# Mutating a minibinder against a cyanobacterial VWFA domain-containing protein

The target is a VWFA domain-containing protein from Cyanophyceae.

Target sequence: MDILLEGGSVLRDRDYTLIIDSSQSMATIEKSKGKSRWDLIQESILAIASYCEQFDLDGITLYLFSDQFKRYENVTSDRIIYLFQHHQPSGKNRLSPVLKDATDHYFGRRATEQTKANGETIIIVTSGEIENPTDLRQIIIDAANQLSRDEELAIELIQVGSNADVTTFFQGLDHNLQSQGAKFDICNTITLSDLDSMSLTDVLLKAIVD

Starting binder sequence: SDEARLEEYRQQLAYLDSRFVERMSALYASGGPTDEEVQLVKTAYELAVRFTSRKRSLFLERIARR

Folding the sequences together gives this model.
């Protein structure tokens, strides 16, 4: 018996996609922690992936991106460790093409009735120091405008680091998309510190339920 | 409820144990894994358990102070 009875049933029968920033900004050393951003996120990413696995029997989808991206399907925890051990952060933060690919992938599966009943959550772990932030906003708005229900697609932005301009931009994506033409507010933001202090159930529920 | 949250942690830890057994079994079924492949599965398990255990311990400390 699963104990997600306290409002967690929406987490089941749902696909999970994890998008991981491997750009140069992830090589930054966080002085308060004594580790690079890249090193700091590894444990949290494994925990999220392991938690989501129990809800998504097909396995999760993982993106690793900088100037370009690579999509990995049906990813296991040991594969994620392998990728972190065999990759060094470098290059530009081109998140917009990645999110476009991920949302197109969702809508492609929806068109052929291959989505889960409870939809999909896309989790993005990034410094947020994005090459083209205006493009990102429009991609999210366009995706929201293709949805039938608010819960169908959720986007969780997890900010690594403390860049105030990024925090302000992500808060705008969290709170202001409807005033900018979005049918639904599908985007939520937290920091890596928030992630560490919350239960994973609450993190995933916050992304779906406003 | 506090009880439901504690049970979630127990179930997650139990899941991680069973998943570790499944992954190790799959590795050996696929034809003699390398030391690196075995170590990757162990590392993934150990990190996930450490993360979950830390959160559970902090939660227990918080409710004990109330």
């Amino acid at each position: 018996m699963d104990i997600l009875l306290e409002g967690g049933s929406v987490l089941r029968d749902r696909d999970y996609t994890l998008i991981i920033d491997s750009s140069q900004s992830m090589a930054t050393i966080e002085k308060s922690k004594g580790k690079s951003r890249w090193d700091l996120i590894q444990e949290s990413i494994l925990a999220i992936a392991s938690y989501c696995e129990q809800f998504d029997l097909d396995g999760i989808t993982l993106y690793l991106f900088s100037d370009q991206f690579k999509r990995y399907e049906n990813v296991t925890s040991d594969r994620i460790i392998y990728l972190f051990q065999h990759h060094q952060p470098s290059g530009k933060n081109r998140l917009s093409p990645v999110l476009k690919d991920a949302t197109d992938h969702y809508f492609g599966r929806r068109a052929t009735e291959q989505t889960k009943a409870n939809g999909e959550t896309i989790i993005i772990v990034t410094s947020g120091e994005i090459e083209n932030p205006t493009d990102l906003r429009q991609i999210i708005i366009d995706a929201a405008n293709q949805l039938s229900r608010d819960e169908e697609l959720a986007i969780e932005l997890i900010q690594v680091g403390s860049n105030a301009d990024v925090t302000t931009f992500f808060q705008g994506l969290d709170h202001n998309l409807q005033s900018q033409g979005a049918k639904f507010d599908i985007c939520n933001t937290i920091t890596l510190s928030d992630l560490d202090s919350m239960s994973l159930t609450d993190v995933l529920l916050k992304a779906i339920v406003d | 409820s506090d009880e439901a949250r504690l049970e979630e942690y127990r179930q997650q830890l139990a899941y991680l144990d069973s998943r570790f057994v499944e992954r190790m079994s799959a590795l050996y079924a696929s034809g003699g894994p390398t030391d690196e492949e075995v170590q990757l599965v162990k590392t993934a398990y150990e990190l996930a358990v450490r993360f979950t255990s830390r959160k559970r311990s902090l939660f227990l400390e918080r409710i004990a102070r109330r």

Every structure and effect described here is a computational prediction, not a measurement.

## R65A

Against the target, the R65A variant is predicted to perform on par with the running best, which at this point is the starting design. Binder position 65, at the end of helix 2, makes no lasting target contact as either arginine or alanine. Elsewhere, binder Ala4 and Gln11 stop resting against target Glu6 and Ile3, at no apparent cost. The mutation is not kept.

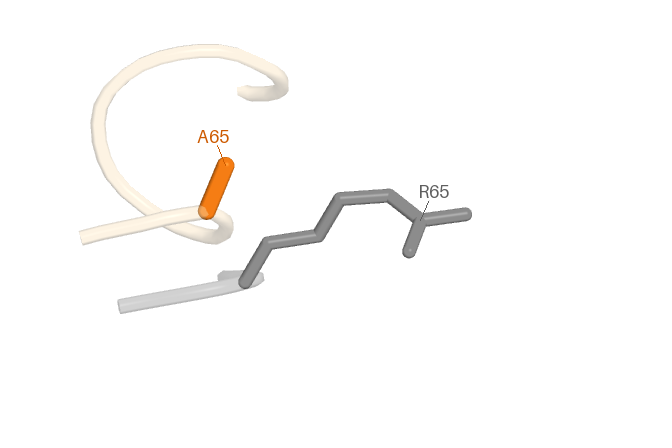
R65A, with the old side chain in gray and the new one in orange; target residues, blue in these close-ups, are too distant to be drawn here. Dashes in these pictures mark polar contacts in a single prediction; the text counts only contacts that most of the models share.

## R5G

R5G in the binder, when compared with the running best, produces looser predicted binding. In helix 1, Arg5 lies against target Ser199, hydrogen-bonds to it and forms a salt bridge with target Asp202. Glycine has no side chain and retains none of this. The lost contacts probably explain the drop, though glycine also tends to destabilize helices. Arg5 stays.

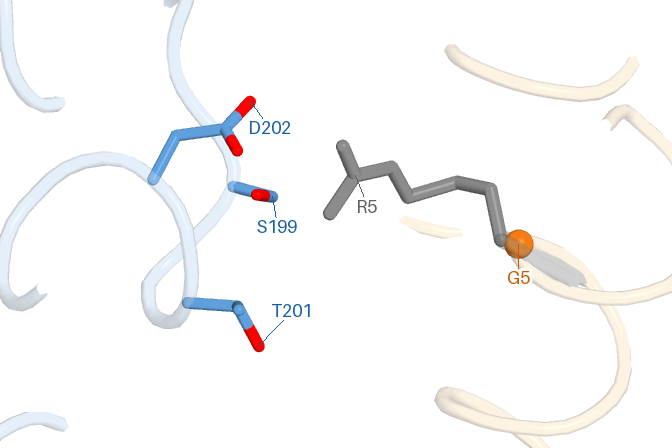
R5G beside target Ser199, Thr201 and Asp202.

## E8N, L40Q, L47Y and F51M

Carrying E8N, L40Q, L47Y and F51M, the binder is expected to attach to the target less firmly. No reliable placement emerges, so only the old contacts can guide us.

Binder Glu8 hydrogen-bonds to target Thr201. On helix 2, Leu40 meets target Ile81 and Tyr82, Leu47 meets target Leu46, and Phe51 nestles among target Glu43, Ser44, Ala47 and Leu200. Reshaping so much nonpolar surface may spoil the fit, but no single mutation can be blamed. The set is dropped.

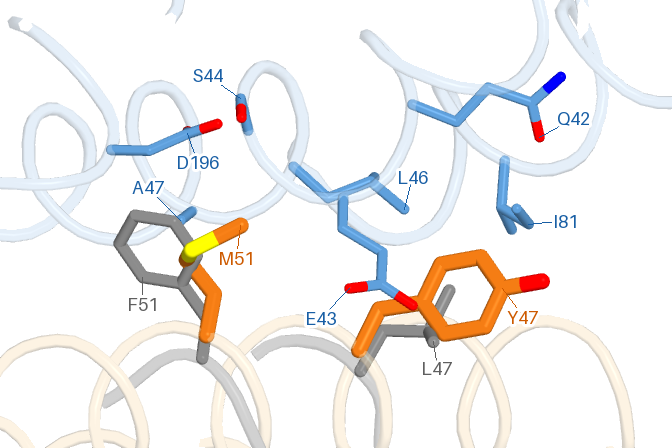
F51M and L47Y near target Gln42, Glu43, Ser44, Leu46 and Ala47.

## K55Q

Under K55Q, predicted binding to the target is better. Lys55, on helix 2, hydrogen-bonds to the backbone of target Leu195, Asp196 and Met198. Glutamine keeps the bonds to Leu195 and Met198. Nearby, binder Arg54 gains a salt bridge with target Asp196, binder Leu58 settles against that same residue, and binder Arg50 draws against target Glu43.

A shorter, neutral amide can still donate hydrogen bonds to backbone carbonyls, and it may leave Asp196 more available to its neighbors. Notice that the new contacts appear around the mutated residue, not on it. This variant becomes the running best.

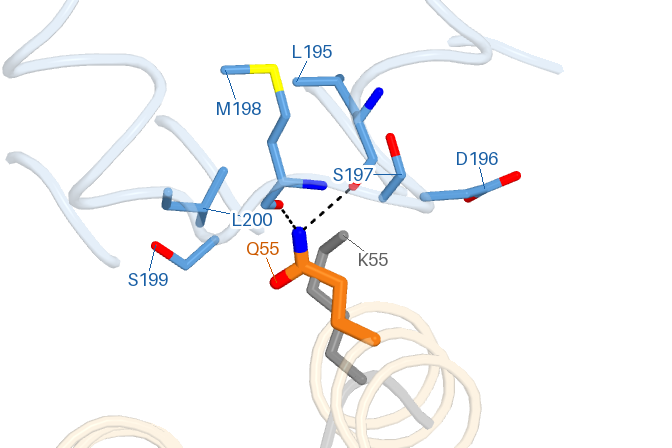
K55Q beside the target stretch from Leu195 to Leu200.

## R50V

Against the target, the R50V variant is predicted to perform far worse than the running best. Arg50, on helix 2, lies along target Glu43 and forms a salt bridge with it, despite the like charge of target Lys35 nearby. With valine, the binder has no dependable position on the target. Valine is short, uncharged and less suited to a helix, so it plausibly loses both the reach and the charge pairing. Arg50 is retained.

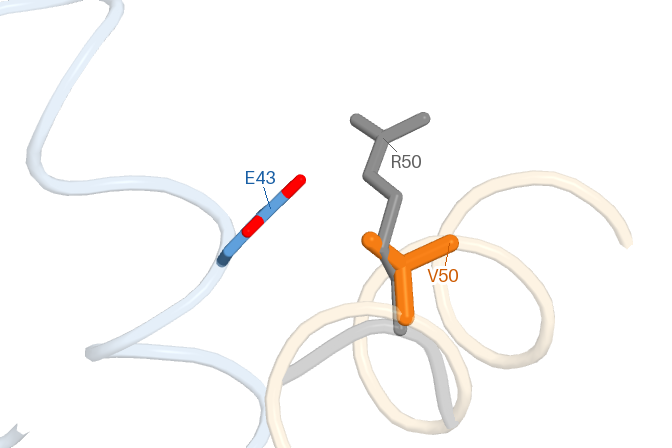
R50V, laid onto the earlier design's pose, with target Glu43.

## L40N

L40N in the binder, when compared with the running best, produces tighter predicted binding. Leu40 sits against target Asp78, Ile81 and Tyr82. Asparagine stays against Asp78 and Ile81, gives up Tyr82 and adds a hydrogen bond to target Gln85. Binder Glu36 now leans on Tyr82, and binder Phe51 regains a backbone hydrogen bond with target Glu43.

This patch mixes polar and nonpolar groups, which may suit a small amide better than a purely hydrocarbon side chain. Glutamine appeared here earlier only alongside other mutations, so it offers no clean comparison. L40N joins K55Q in the running best.

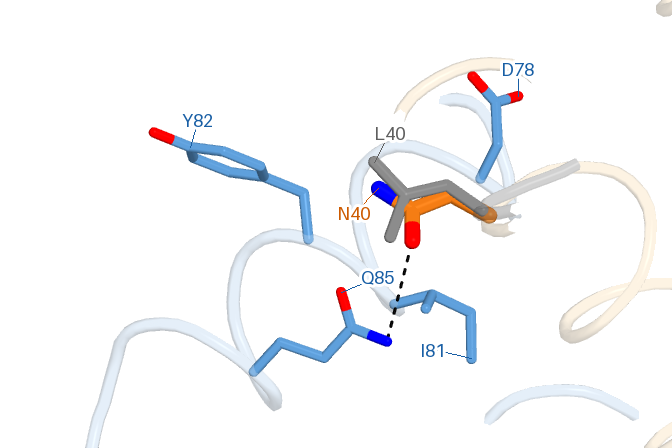
L40N among target Asp78, Ile81, Tyr82 and Gln85.

## A4L, T43L, A48M and Q55L

Carrying A4L, T43L, A48M and Q55L, the binder is expected to attach far less firmly, and its placement becomes uncertain. Binder Ala4 has no persistent contact, Thr43 rests on target Ile81, and Ala48 just grazes target Leu46, Ala47 and Ser50.

Larger side chains at 43 and 48 could crowd the helix away from the target, while leucine at 55 cannot make glutamine's hydrogen bonds to the target backbone. Either explanation is possible, and this candidate cannot separate them. None of the mutations is kept.

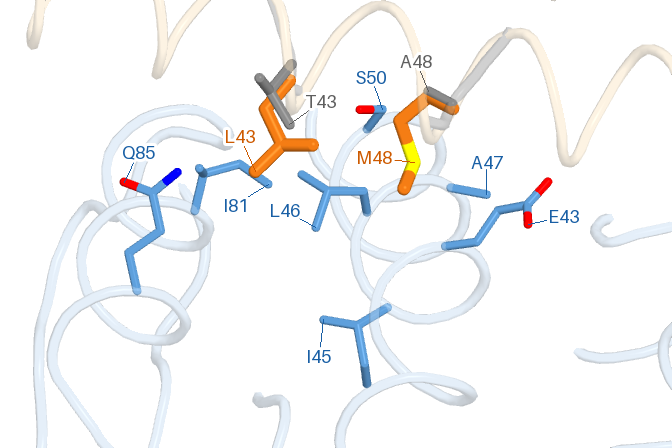
T43L and A48M, laid onto the earlier design's pose, near target Leu46, Ala47, Ser50 and Ile81.

## F51I

Under F51I, predicted binding to the target is far worse. The binder's Phe51 reaches target Glu43, Ser44, Ala47, Leu195 and Leu200. Isoleucine holds only Glu43 and Ala47, and the backbone hydrogen bond with Glu43 disappears. Neighbors loosen too: binder Arg50 no longer lies against target Glu43, Gln55 loses its bond to target Leu195, and Leu58 leaves target Asp196.

Both residues are hydrophobic, so size and shape are the likely difference. The flat ring seems to span a hollow that the shorter, branched chain cannot fill. Phe51 stays.

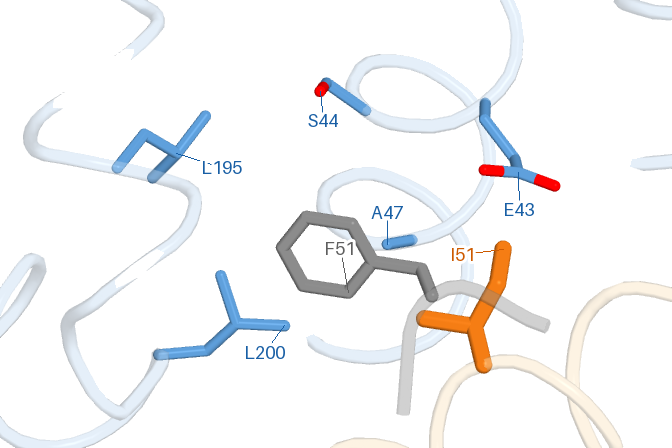
F51I among target Glu43, Ser44, Ala47, Leu195 and Leu200.

## Y15F, R19L, E36N and R50E

Against the target, the variant with Y15F, R19L, E36N and R50E is predicted to perform worse than the running best. Binder Phe15 rests on target Gln54 just as tyrosine does. Leu19 exchanges a salt bridge with target Glu53 for contact with target Ser50, and binder Arg23 takes over the pairing with Glu53. Asn36 loses the hydrogen bond to target His86 and only skims target Tyr82 and Gln85. Glu50 puts a negative charge beside target Glu43.

Repulsion is a reasonable suspect, though it is not isolated. The binder still finds a defined position without Arg50, so the missing arginine may not be the whole story for R50V. The set is discarded.

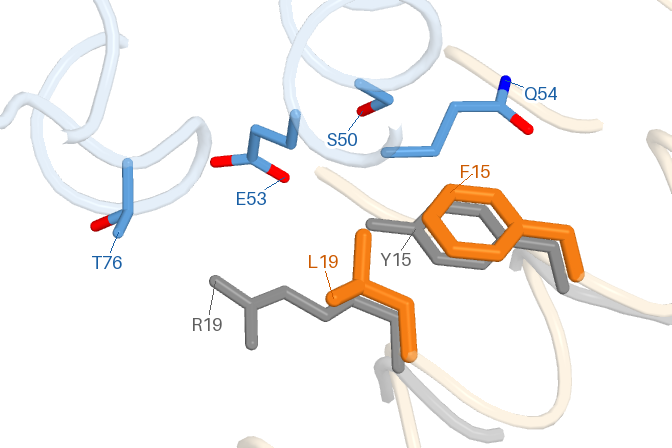
Y15F and R19L near target Ser50, Glu53 and Gln54.

## Y15K, R23D, L47K and L58K

Y15K, R23D, L47K and L58K in the binder, when compared with the running best, produce much looser predicted binding, with no trustworthy arrangement of the complex. Binder Tyr15 lies on target Gln54, Leu47 on target Gln42, Glu43 and Leu46, and Leu58 on target Asp196. Binder Arg23 touches target Thr76 and pairs with Asp78.

Aspartate at 23 would turn that attraction into repulsion, and the lysines put charges where uncharged side chains fit against the target. Any of these could contribute, and all are left behind.

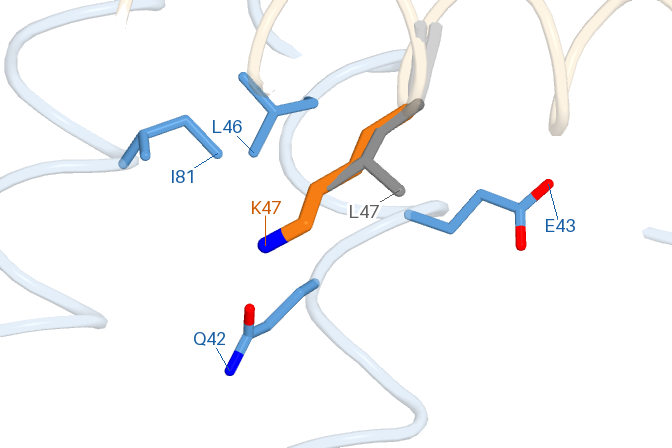
L47K, laid onto the earlier design's pose, near target Gln42, Glu43 and Leu46.

## R10E, Q11S, Q12F and K42T

Carrying R10E, Q11S, Q12F and K42T, the binder is expected to attach to the target more firmly. On helix 1, Gln12 touches target Tyr51 and hydrogen-bonds to target Gln54, whereas Phe12 spreads across target Ser50, Tyr51 and Gln54. Ser11 stays against target Ile3 but loses glutamine's bond to its backbone and the contact with target Met1. Glu10 gives up a faint touch on Met1, and binder position 42 is out of contact before and after.

Elsewhere, binder Tyr9, Ala44 and Ala48 gain contacts with target Ser199, Leu46 and Ala47, respectively, while binder Phe51 loses its backbone hydrogen bond. The broad ring at 12 is an appealing explanation, but the gain belongs to the group. All of these mutations enter the running best.

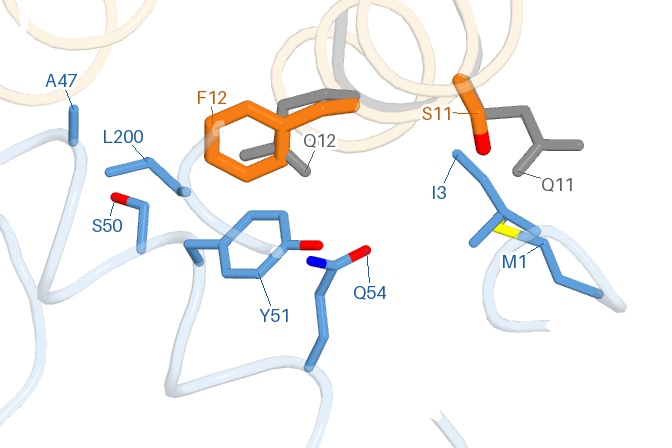
Q12F and Q11S near target Met1, Ile3, Ser50, Tyr51 and Gln54.

## S30A

Under S30A, predicted binding to the target is essentially unaffected. Neither serine nor alanine at this helix 1 position keeps contact with the target, so removing the hydroxyl has little to disturb at the interface. The running best keeps Ser30.

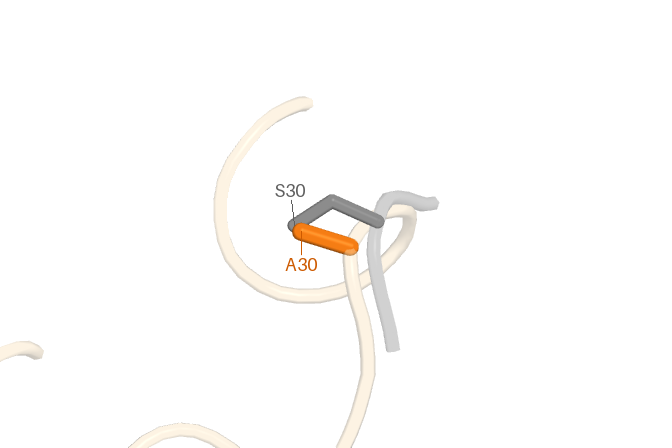
S30A, with no target residue near enough to be drawn.

## R50H

Against the target, the R50H variant is predicted to perform far worse than the running best, and it cannot be placed with confidence. Histidine is shorter than arginine and mostly neutral at physiological pH, so it is unlikely to reproduce the binder's close contact and salt bridge with target Glu43. Like valine, it fails to stand in for Arg50, which remains.

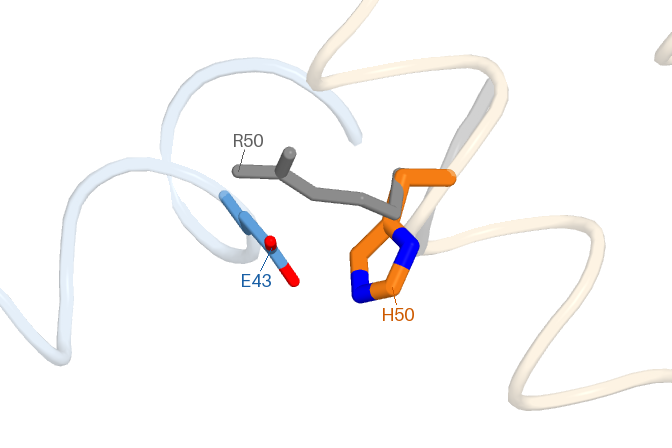
R50H, laid onto the earlier design's pose, with target Glu43.

## Y9F, S11V, F12I and R50E

Y9F, S11V, F12I and R50E in the binder, when compared with the running best, produce much looser predicted binding and no settled pose. The mutations alter binder Tyr9 against target Ser199 and Ser11 against target Ile3, remove the ring covering target Ser50, Tyr51 and Gln54, and reverse the charge facing target Glu43.

R50E also appears in an earlier candidate with a smaller drop, so the helix 1 changes may add to the damage, although the backgrounds differ. The set is not adopted.

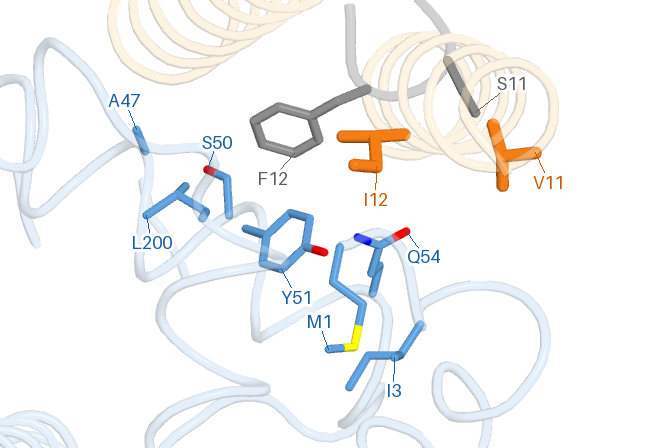
F12I and S11V, laid onto the earlier design's pose, near target Ile3, Ser50, Tyr51 and Gln54.

## E36W, T43V, F51V and R54Y

Carrying E36W, T43V, F51V and R54Y, the binder is expected to attach far less firmly, and where it would sit is unclear. Binder Glu36 contacts target Tyr82 and His86, Thr43 meets target Ile81, and Arg54 forms salt bridges with target Glu43 and Asp196.

Tyrosine cannot supply those bridges, and valine at 51 is even smaller than the isoleucine that fared badly alone. Both are plausible causes, though neither is tested separately. The running best is unchanged.

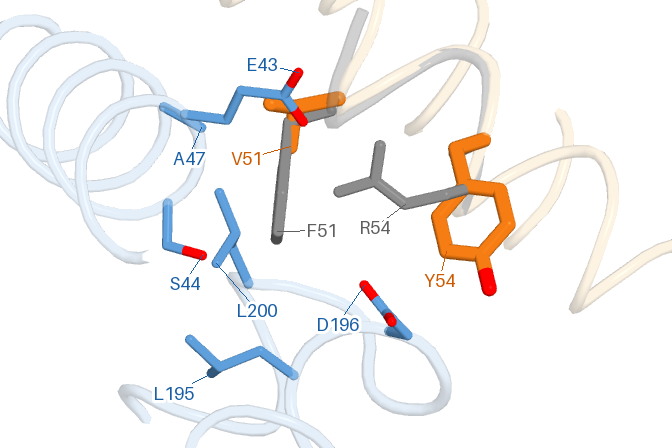
F51V and R54Y, laid onto the earlier design's pose, near target Glu43, Leu195, Asp196 and Leu200.

## L16I, R50Q, F51I and L58F

Under L16I, R50Q, F51I and L58F, predicted binding is far worse, with no credible placement. Binder Leu16 only brushes target Ser50, and Leu58 rests on target Asp196. Glutamine at 50 removes the charge that pairs with target Glu43. F51I is very costly alone in an earlier background and could be enough here, so we learn little about the other mutations. None is carried forward.

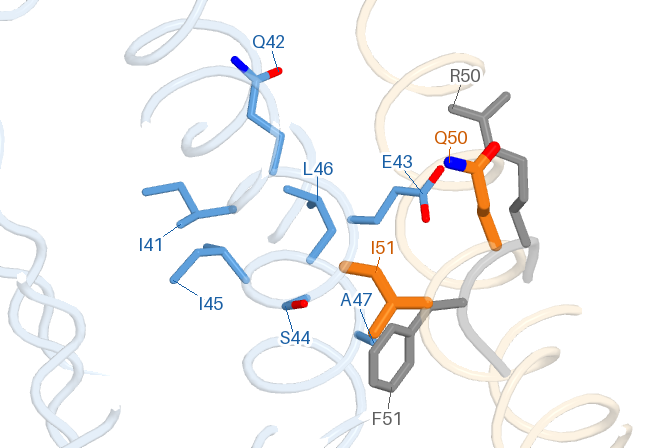
F51I and R50Q, laid onto the earlier design's pose, beside the target stretch from Ile41 to Ala47.

## E36F

Against the target, the E36F variant is predicted to perform on par with the running best. Binder Glu36 lies against target Tyr82 and hydrogen-bonds to target His86, while phenylalanine makes only glancing contact with target Gln85 and His86. The contacts alone do not explain the tie, but it suggests that this hydrogen bond is dispensable. Glu36 stays.

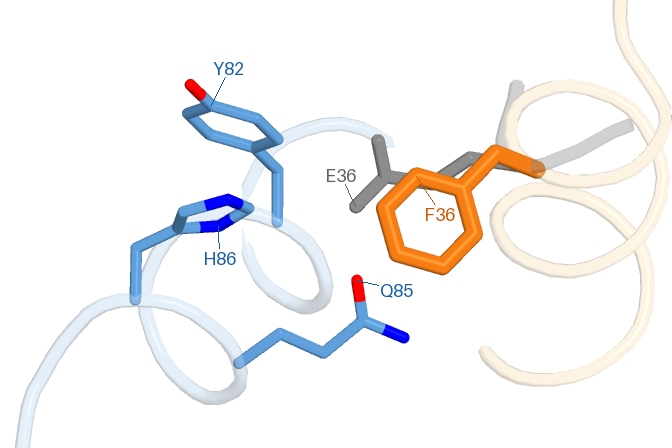
E36F near target Tyr82, Gln85 and His86.

## The final design

The overall best carries R10E, Q11S, Q12F, L40N, K42T and K55Q. It is predicted to bind far better than the starting design, and its interface is modelled with confidence.

Final binder sequence: SDEARLEEYESFLAYLDSRFVERMSALYASGGPTDEEVQNVTTAYELAVRFTSRQRSLFLERIARR

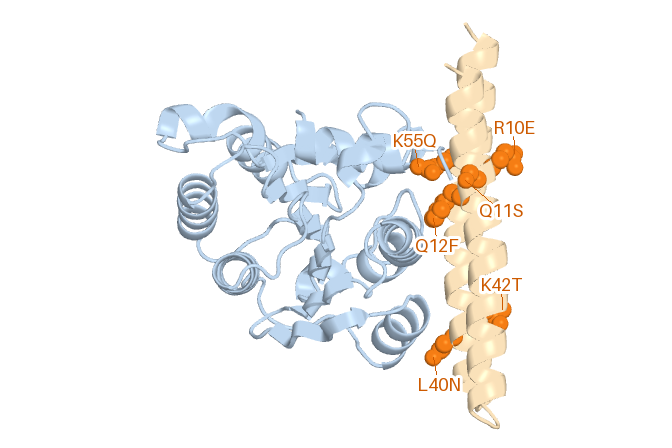
The whole final complex, with the target in pale blue, the binder in pale orange and the side chains that differ from the start as orange spheres.

## What the target wants from a binder

On binder helix 2, the predictions favor a large aromatic ring at 51, reaching from target Glu43 and Ala47 to Leu195 and Leu200, and arginine at 50 facing target Glu43. Neutral amides are favored at 55, bonding to the target backbone at Leu195 and Met198, and at 40, beside target Asp78 and Ile81. Binder Arg54, paired with target Glu43 and Asp196, and the leucines at 47 and 58 also look worth keeping, though they change only in groups.

On helix 1, the predictions favor arginine at 5 for target Ser199 and Asp202. With less certainty, they support phenylalanine at 12 over target Tyr51, and arginines at 19 and 23 for target Glu53 and Asp78. Binder positions 30, 36 and 65 tolerate the single substitutions tried.

The clearest things to avoid are a smaller, branched residue at binder position 51, valine or histidine at 50, and glycine at 5. The grouped candidates also caution against negative charges facing the target's acidic residues, lysines in place of the uncharged contact residues, and extra bulk at binder positions 43 and 48.